# Reading a minibinder interface against 5-formyltetrahydrofolate cyclo-ligase

The starting design is a helical minibinder of 87 residues, modelled against 5-formyltetrahydrofolate cyclo-ligase from Bacteroidales. All structures and binding effects here are computed; none has been measured.

Target sequence: MERKKELRKLMASLKIRHASSTLQKLQSAKILAALEAHPAFRAATTVLLYHSLKDEVDTHAFIRKWSNEKRILLPVVVGDELELRLYTGPEDMATGTYGIEEPVGETFTDYADIDFIAVPGVAFDRKGNRLGRGKGYYDRLLPRIPAAYKAGICFPFQIVEEVPAEAFDICMDIIITSNEDELSHPHHPLPPCDRE

Starting design: QKKKKKKELKKAYKKAKKALGKKPNSKKAIKKLVKVGLAALDYYVDYQDDDPFIYEIMKGVLKNPKRLKALKKYISKERYEAILAAQ

The two are predicted to dock like this:
């Protein structure tokens, strides 16, 4: 879609300008502090996280921290889909394409056991809609884990007025960012997602 | 087509950077860098290719003040202002 492509171009530009900044590090810490304080995260036993790219909320230390207390899963791309793998420590990561680390732990298939997911995105809106990079990996995964509490995590610049939404797009239950006055604050519940 | 586009982007970037190294204030070289940067952005969005060299091309425009200023002529006012407001 033209609107989605234009929004992805803008967000890619903003991500590059934001990447590797002191602000990125500060905001990542605030976002993840809010994430770990959230009641749904605290109650969760099995948590699906993601191993962040350099321009995303920096999850690396968060993964290591919570792997000591929770069952942590990380996704890896296999073909057109995400496969979920257990993370129990640094030995469950290996260097892949372009020097990007990928999870190599035990494959996990008990999707009904997943209590909580932290979801990356290019952009989010106030209704809980999410724009991905365009390959549909999370769009195919999320319907398979309908019981999981879905937290979109992003920097403040990634919250836009409207994400172009389609009928099959899955909404986030909450959006967590580093701006406590915005949509992701636990005291401001999201409106119902406009779905068919 | 993906591999061909990436090869062309890398070649164009290297040539424009070499020209700018010889003549740092060349308006012609800066224009070429900005155009290659926009093409790299389209490529990145179209193919989701995380090749660090494609990232370097885009960064070379977006994090350089002179090149970012030159970008203004090639994108909408709203998009340019949004890019400037980002921290």

The binder's helices 2, 3 and 5 lie against a target helix running through Lys9, Ser13, Ile16 and Arg17. The loop after helix 2 reaches target Tyr98 and Arg133. Each trial edits the incumbent, the best binder so far.

## Helix 3 and target Ile16

Trial 1: what happens on changing leucine 62 to methionine?

Prediction: affinity is much lower, and the edit is dropped. Leu62 rests against target Ser13 and Ile16, with a backbone hydrogen bond to Arg17. The variant has no reliable placement, perhaps because flexible methionine holds this patch less firmly.

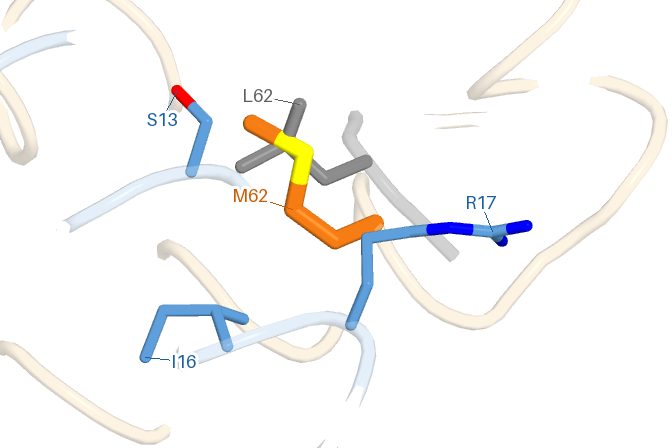
Leucine 62 to methionine beside Ser13, Ile16 and Arg17, with the old side chain gray, the new one orange and target residues blue. Here and below, any dashes link polar atoms that lie close in one sampled model; only those that persist from model to model count as bonds in the text.

Trial 2: how does lysine 59 to tyrosine fare?

Prediction: it scores far below the incumbent. Lys59 lies against target Ile16, as lysine's long hydrocarbon stem allows. A rigid ring may not fit the same space, though the resulting complex is too uncertain to tell.

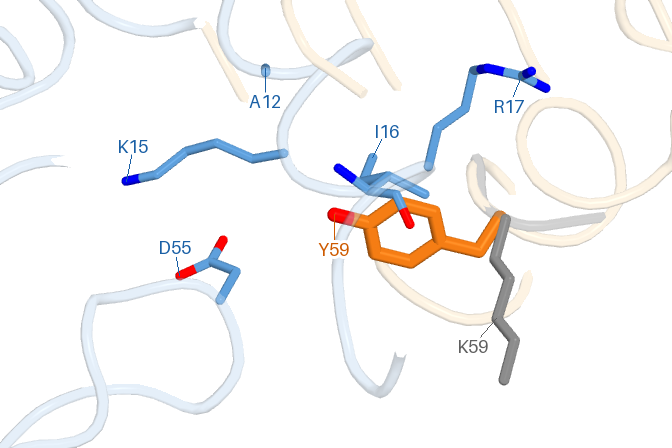
Lysine 59 to tyrosine, overlaid on the earlier pose near target Lys15, Ile16 and Arg17.

Trial 3: what about tyrosine 55 to leucine?

Prediction: affinity falls steeply. Tyr55 also touches target Ile16, and no convincing arrangement emerges with leucine. The smaller side chain may lack the ring's reach and broad face.

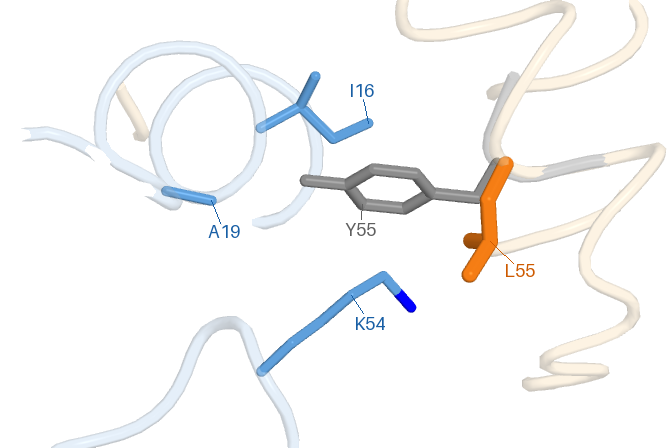
Tyrosine 55 to leucine, overlaid on the earlier pose near target Ile16, Ala19 and Lys54.

## Along the target's first helix

Trial 4: what follows from alanine 86 to phenylalanine, in the binder's tail?

Prediction: the variant scores well below the incumbent. Ala86 sits against target Leu14, while the variant cannot be placed with confidence. Phenylalanine suits leucine chemically, so crowding is a likelier explanation.

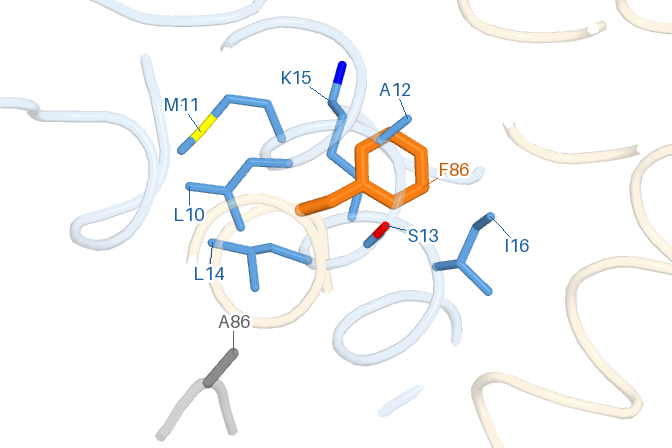
Alanine 86 to phenylalanine, overlaid on the earlier pose near target Leu10, Ser13 and Leu14.

Trial 5: how do aspartate 51 to tryptophan, in the loop, and alanine 82 to phenylalanine, in helix 5, do together?

Prediction: affinity is much lower. Asp51 touches target Tyr98, and Ala82 touches target Leu10. With both enlarged, the binding geometry becomes uncertain; either ring could be too bulky.

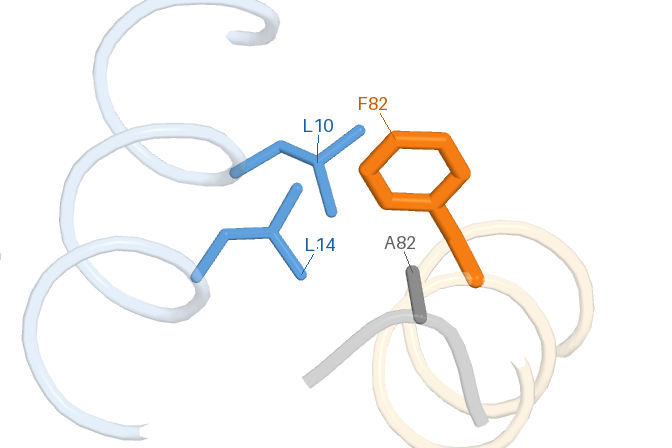
Alanine 82 to phenylalanine beside target Leu10 and Leu14.

Trial 6: what comes of tyrosine 44 to aspartate with valine 45 to tyrosine, both in helix 2?

Prediction: the pair scores far below the incumbent. Tyr44 covers target Ala12 and hydrogen-bonds to Arg133, while Val45 nestles against target Arg8 and Lys9. No dependable pose remains. Lost reach at 44, added bulk at 45, or both could be responsible.

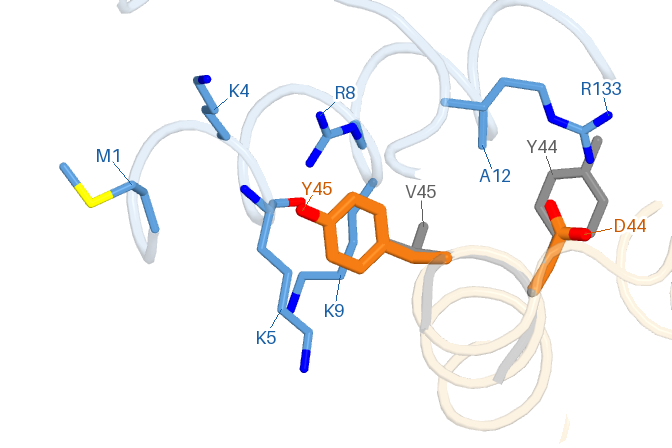
Tyrosine 44 to aspartate and valine 45 to tyrosine, overlaid on the earlier pose near target Arg8, Lys9, Ala12 and Arg133.

Trial 7: what does leucine 84 to glutamate do in helix 5?

Prediction: affinity is higher, and this becomes the incumbent. Leu84 only grazes target Arg17, whereas Glu84 makes a backbone hydrogen bond with it. Binder Ala82 and Ala86 lose touch with target Leu10 and Leu14. An acid plausibly suits this basic neighborhood, although no salt bridge appears.

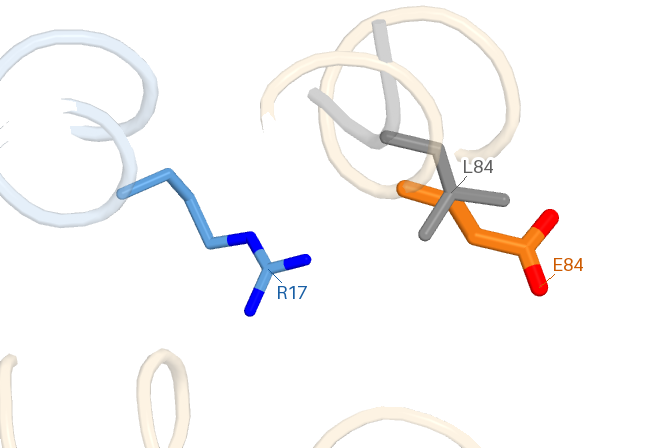
Leucine 84 to glutamate beside target Arg17.

## Around target Tyr98 and Arg133

Trial 8: how does aspartate 50 to arginine fare in the loop?

Prediction: it scores far below the incumbent. Asp50 forms a salt bridge with target Arg133, and the variant finds no trustworthy pose. Reversing the charge probably leaves Arg133 facing repulsion without an acidic partner.

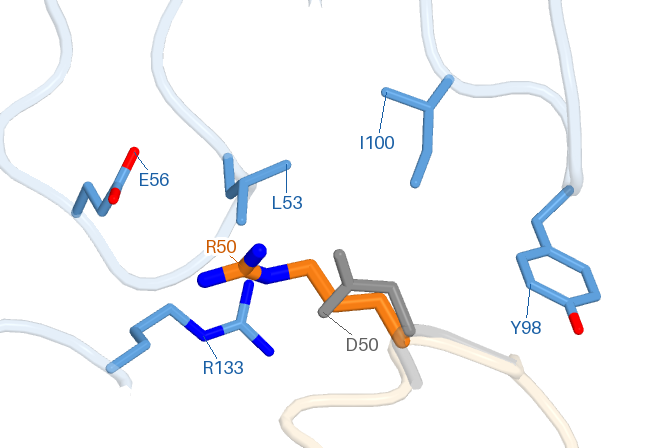
Aspartate 50 to arginine, overlaid on the earlier pose near target Leu53, Ile100 and Arg133.

Trial 9: and lysine 6 to methionine, in helix 1?

Prediction: affinity drops sharply. Lys6 hydrogen-bonds to target Tyr98, a role methionine's side chain cannot fill. That loss may be why the modelled complex becomes unreliable.

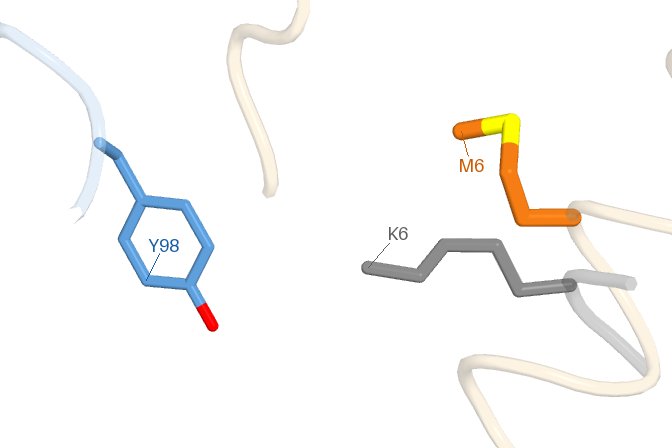
Lysine 6 to methionine beside target Tyr98.

Trial 10: what if glutamine 48 to aspartate accompanies aspartate 50 to arginine?

Prediction: the pair scores above the incumbent, and both edits carry forward. Gln48 touches target Arg133 and Lys135 and hydrogen-bonds to the Arg133 backbone; Asp48 instead takes over the salt bridge to Arg133. Arg50, though still near that positive charge, lies against target Leu53 and Ile100 and pairs with target Asp55. Binder Asp49 loses its hydrogen bond to target Tyr98.

Compared with trial 8, Asp48 makes the difference, apparently by satisfying Arg133 so that Arg50 can engage other partners. Asp48 is not tested alone.

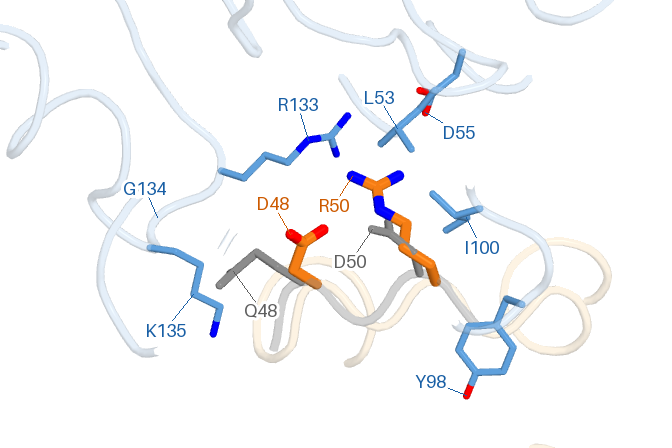
Glutamine 48 to aspartate and aspartate 50 to arginine among target Leu53, Asp55, Ile100 and Arg133.

Trial 11: what is the effect of proline 52 to threonine, at the start of helix 3?

Prediction: affinity is lower, so proline stays. Pro52 rests on target Tyr98, but Thr52 keeps no consistent contact. Binder Lys6 and Asp51 also lose Tyr98, and Arg50 leaves target Ile100. Proline's rigidity may organize this whole corner.

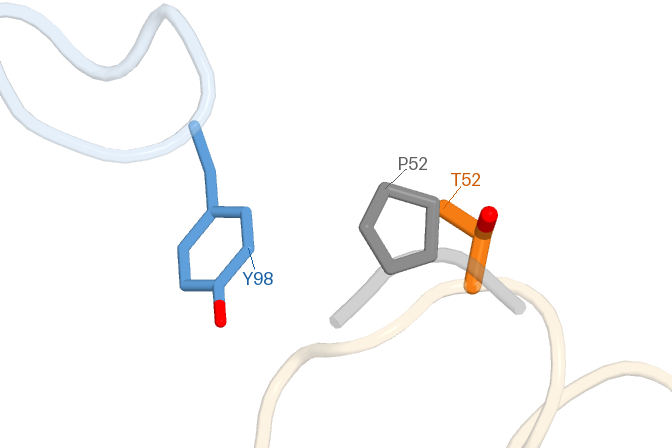
Proline 52 to threonine beside target Tyr98.

## Helix 3 at target Ser13 and Ile16

Trial 12: how does leucine 62 to phenylalanine compare?

Prediction: it scores about level with the incumbent and is not adopted. Phe62 preserves leucine's contacts with target Ser13, Ile16 and Arg17, while binder Ala82 and Ala86 regain target Leu10 and Leu14. Given the methionine result on the starting design, shape may matter here more than hydrophobicity alone.

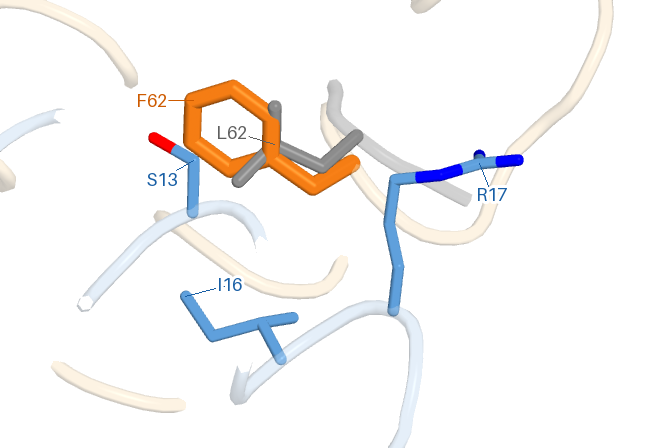
Leucine 62 to phenylalanine beside target Ser13, Ile16 and Arg17.

Trial 13: what happens with methionine 58 to serine?

Prediction: affinity is far lower. Met58 presses against target Ile16, which serine scarcely reaches. Binder Leu41, Arg79 and Ile83 also lose contacts along the target helix, suggesting that a small polar residue leaves a gap that unsettles the fit.

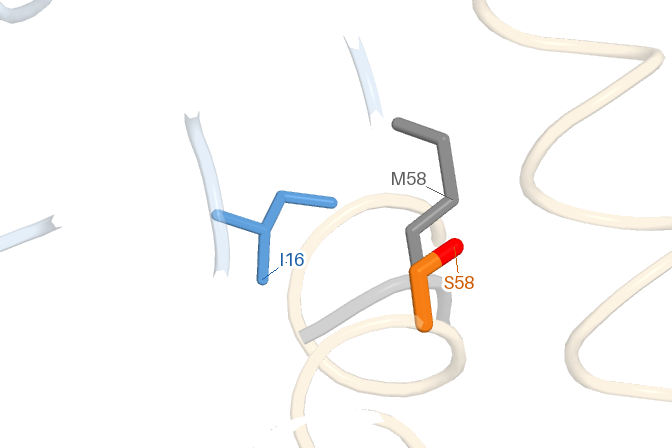
Methionine 58 to serine beside target Ile16.

Trial 14: what about methionine 58 to tryptophan with leucine 68 to glutamine, in helix 4?

Prediction: this combination scores below the incumbent. Trp58 keeps target Ile16 and adds packing and a hydrogen bond to the Ser13 backbone, but binder Leu62 loses both residues. Gln68 gives up leucine's faint contact with target Arg17. Tryptophan may displace its neighbor, though the two edits' effects cannot be separated.

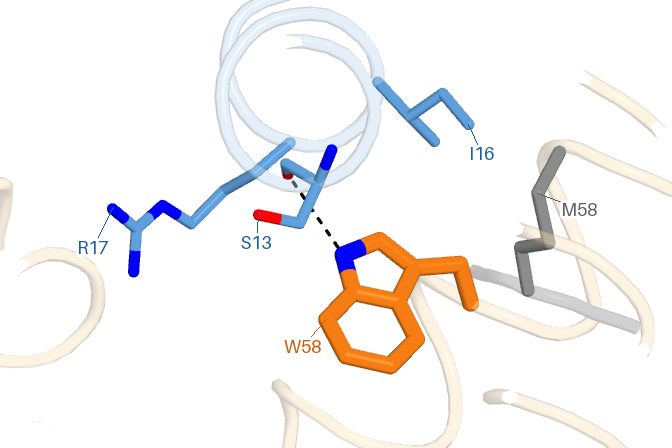
Methionine 58 to tryptophan beside target Ser13, Ile16 and Arg17.

## Around target Lys9

Trial 15: what does arginine 79 to methionine do in helix 5?

Prediction: affinity is higher, giving a new incumbent. Arg79 has a salt bridge to target Glu6, but in the starting design it also sits near the like-charged target Lys9. Met79 trades the bridge for packing against Lys9 and Leu10. Binder Ile83 shifts from target Leu10 to Arg17, and Ala86 meets target His18. A neutral, greasy side chain seems to suit the lysine stem and adjacent leucine better.

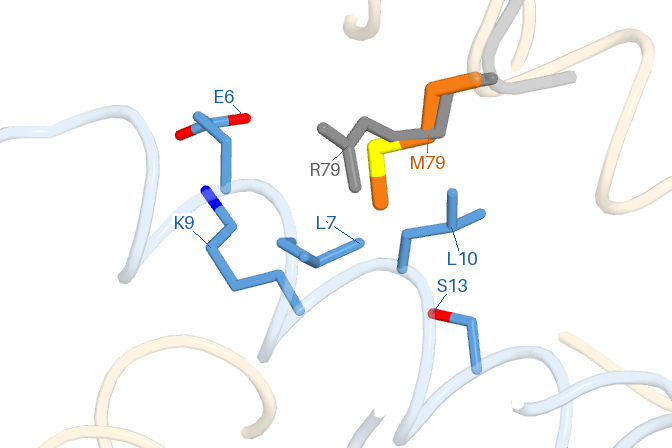
Arginine 79 to methionine beside target Glu6, Lys9 and Leu10.

Trial 16: how does leucine 41 to isoleucine fare in helix 2?

Prediction: affinity is essentially unchanged, and leucine stays. Both side chains lie against target Lys9, so the position appears indifferent to this shift in branching.

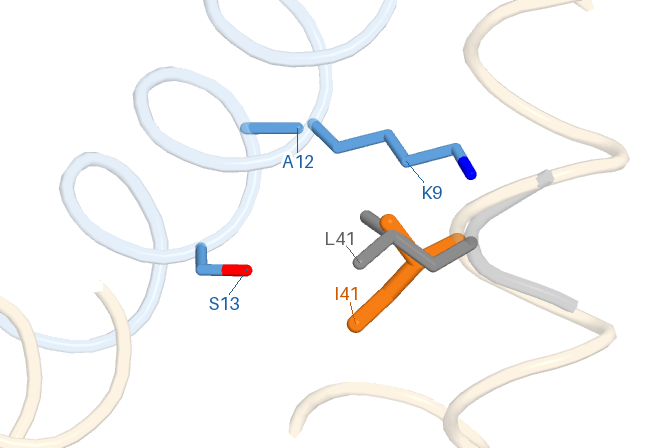
Leucine 41 to isoleucine beside target Lys9, Ala12 and Ser13.

## What this target wants from a binder

The best design comes from trial 15 and has much higher predicted affinity than the start. It carries glutamine 48 to aspartate, aspartate 50 to arginine, arginine 79 to methionine and leucine 84 to glutamate.

Final design: QKKKKKKELKKAYKKAKKALGKKPNSKKAIKKLVKVGLAALDYYVDYDDRDPFIYEIMKGVLKNPKRLKALKKYISKEMYEAIEAAQ

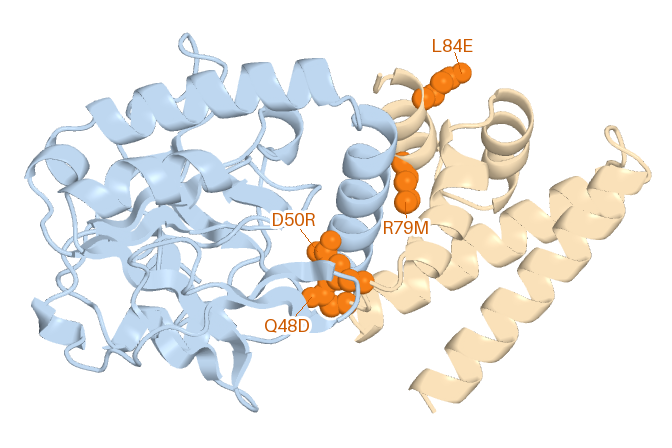
The final complex, with the target pale blue, the binder pale orange and side chains that differ from the start as orange spheres.

The predictions favor a close-fitting cover over target Ile16: binder Tyr55, Met58, Lys59 and either leucine or phenylalanine at 62. Around target Lys9 they favor hydrophobic packing from Met79 and leucine or isoleucine at 41, alongside the untested Asp42 salt bridge. Near target Arg17, glutamate is preferred to leucine at 84.

In the loops, the predictions favor an acidic partner for target Arg133. With binder Asp48 in that role, Arg50 can reach target Asp55. Target Tyr98 is best served by a hydrogen-bond donor at 6 and proline at 52.

They argue against shrinking 55 or 58, methionine at 62, a ring at 59 or 86, and arginine at 50 without a compensating acid. The paired edits also counsel caution over replacing Tyr44 or adding bulk at 45, 51, 58 and 82, although none of those changes is isolated.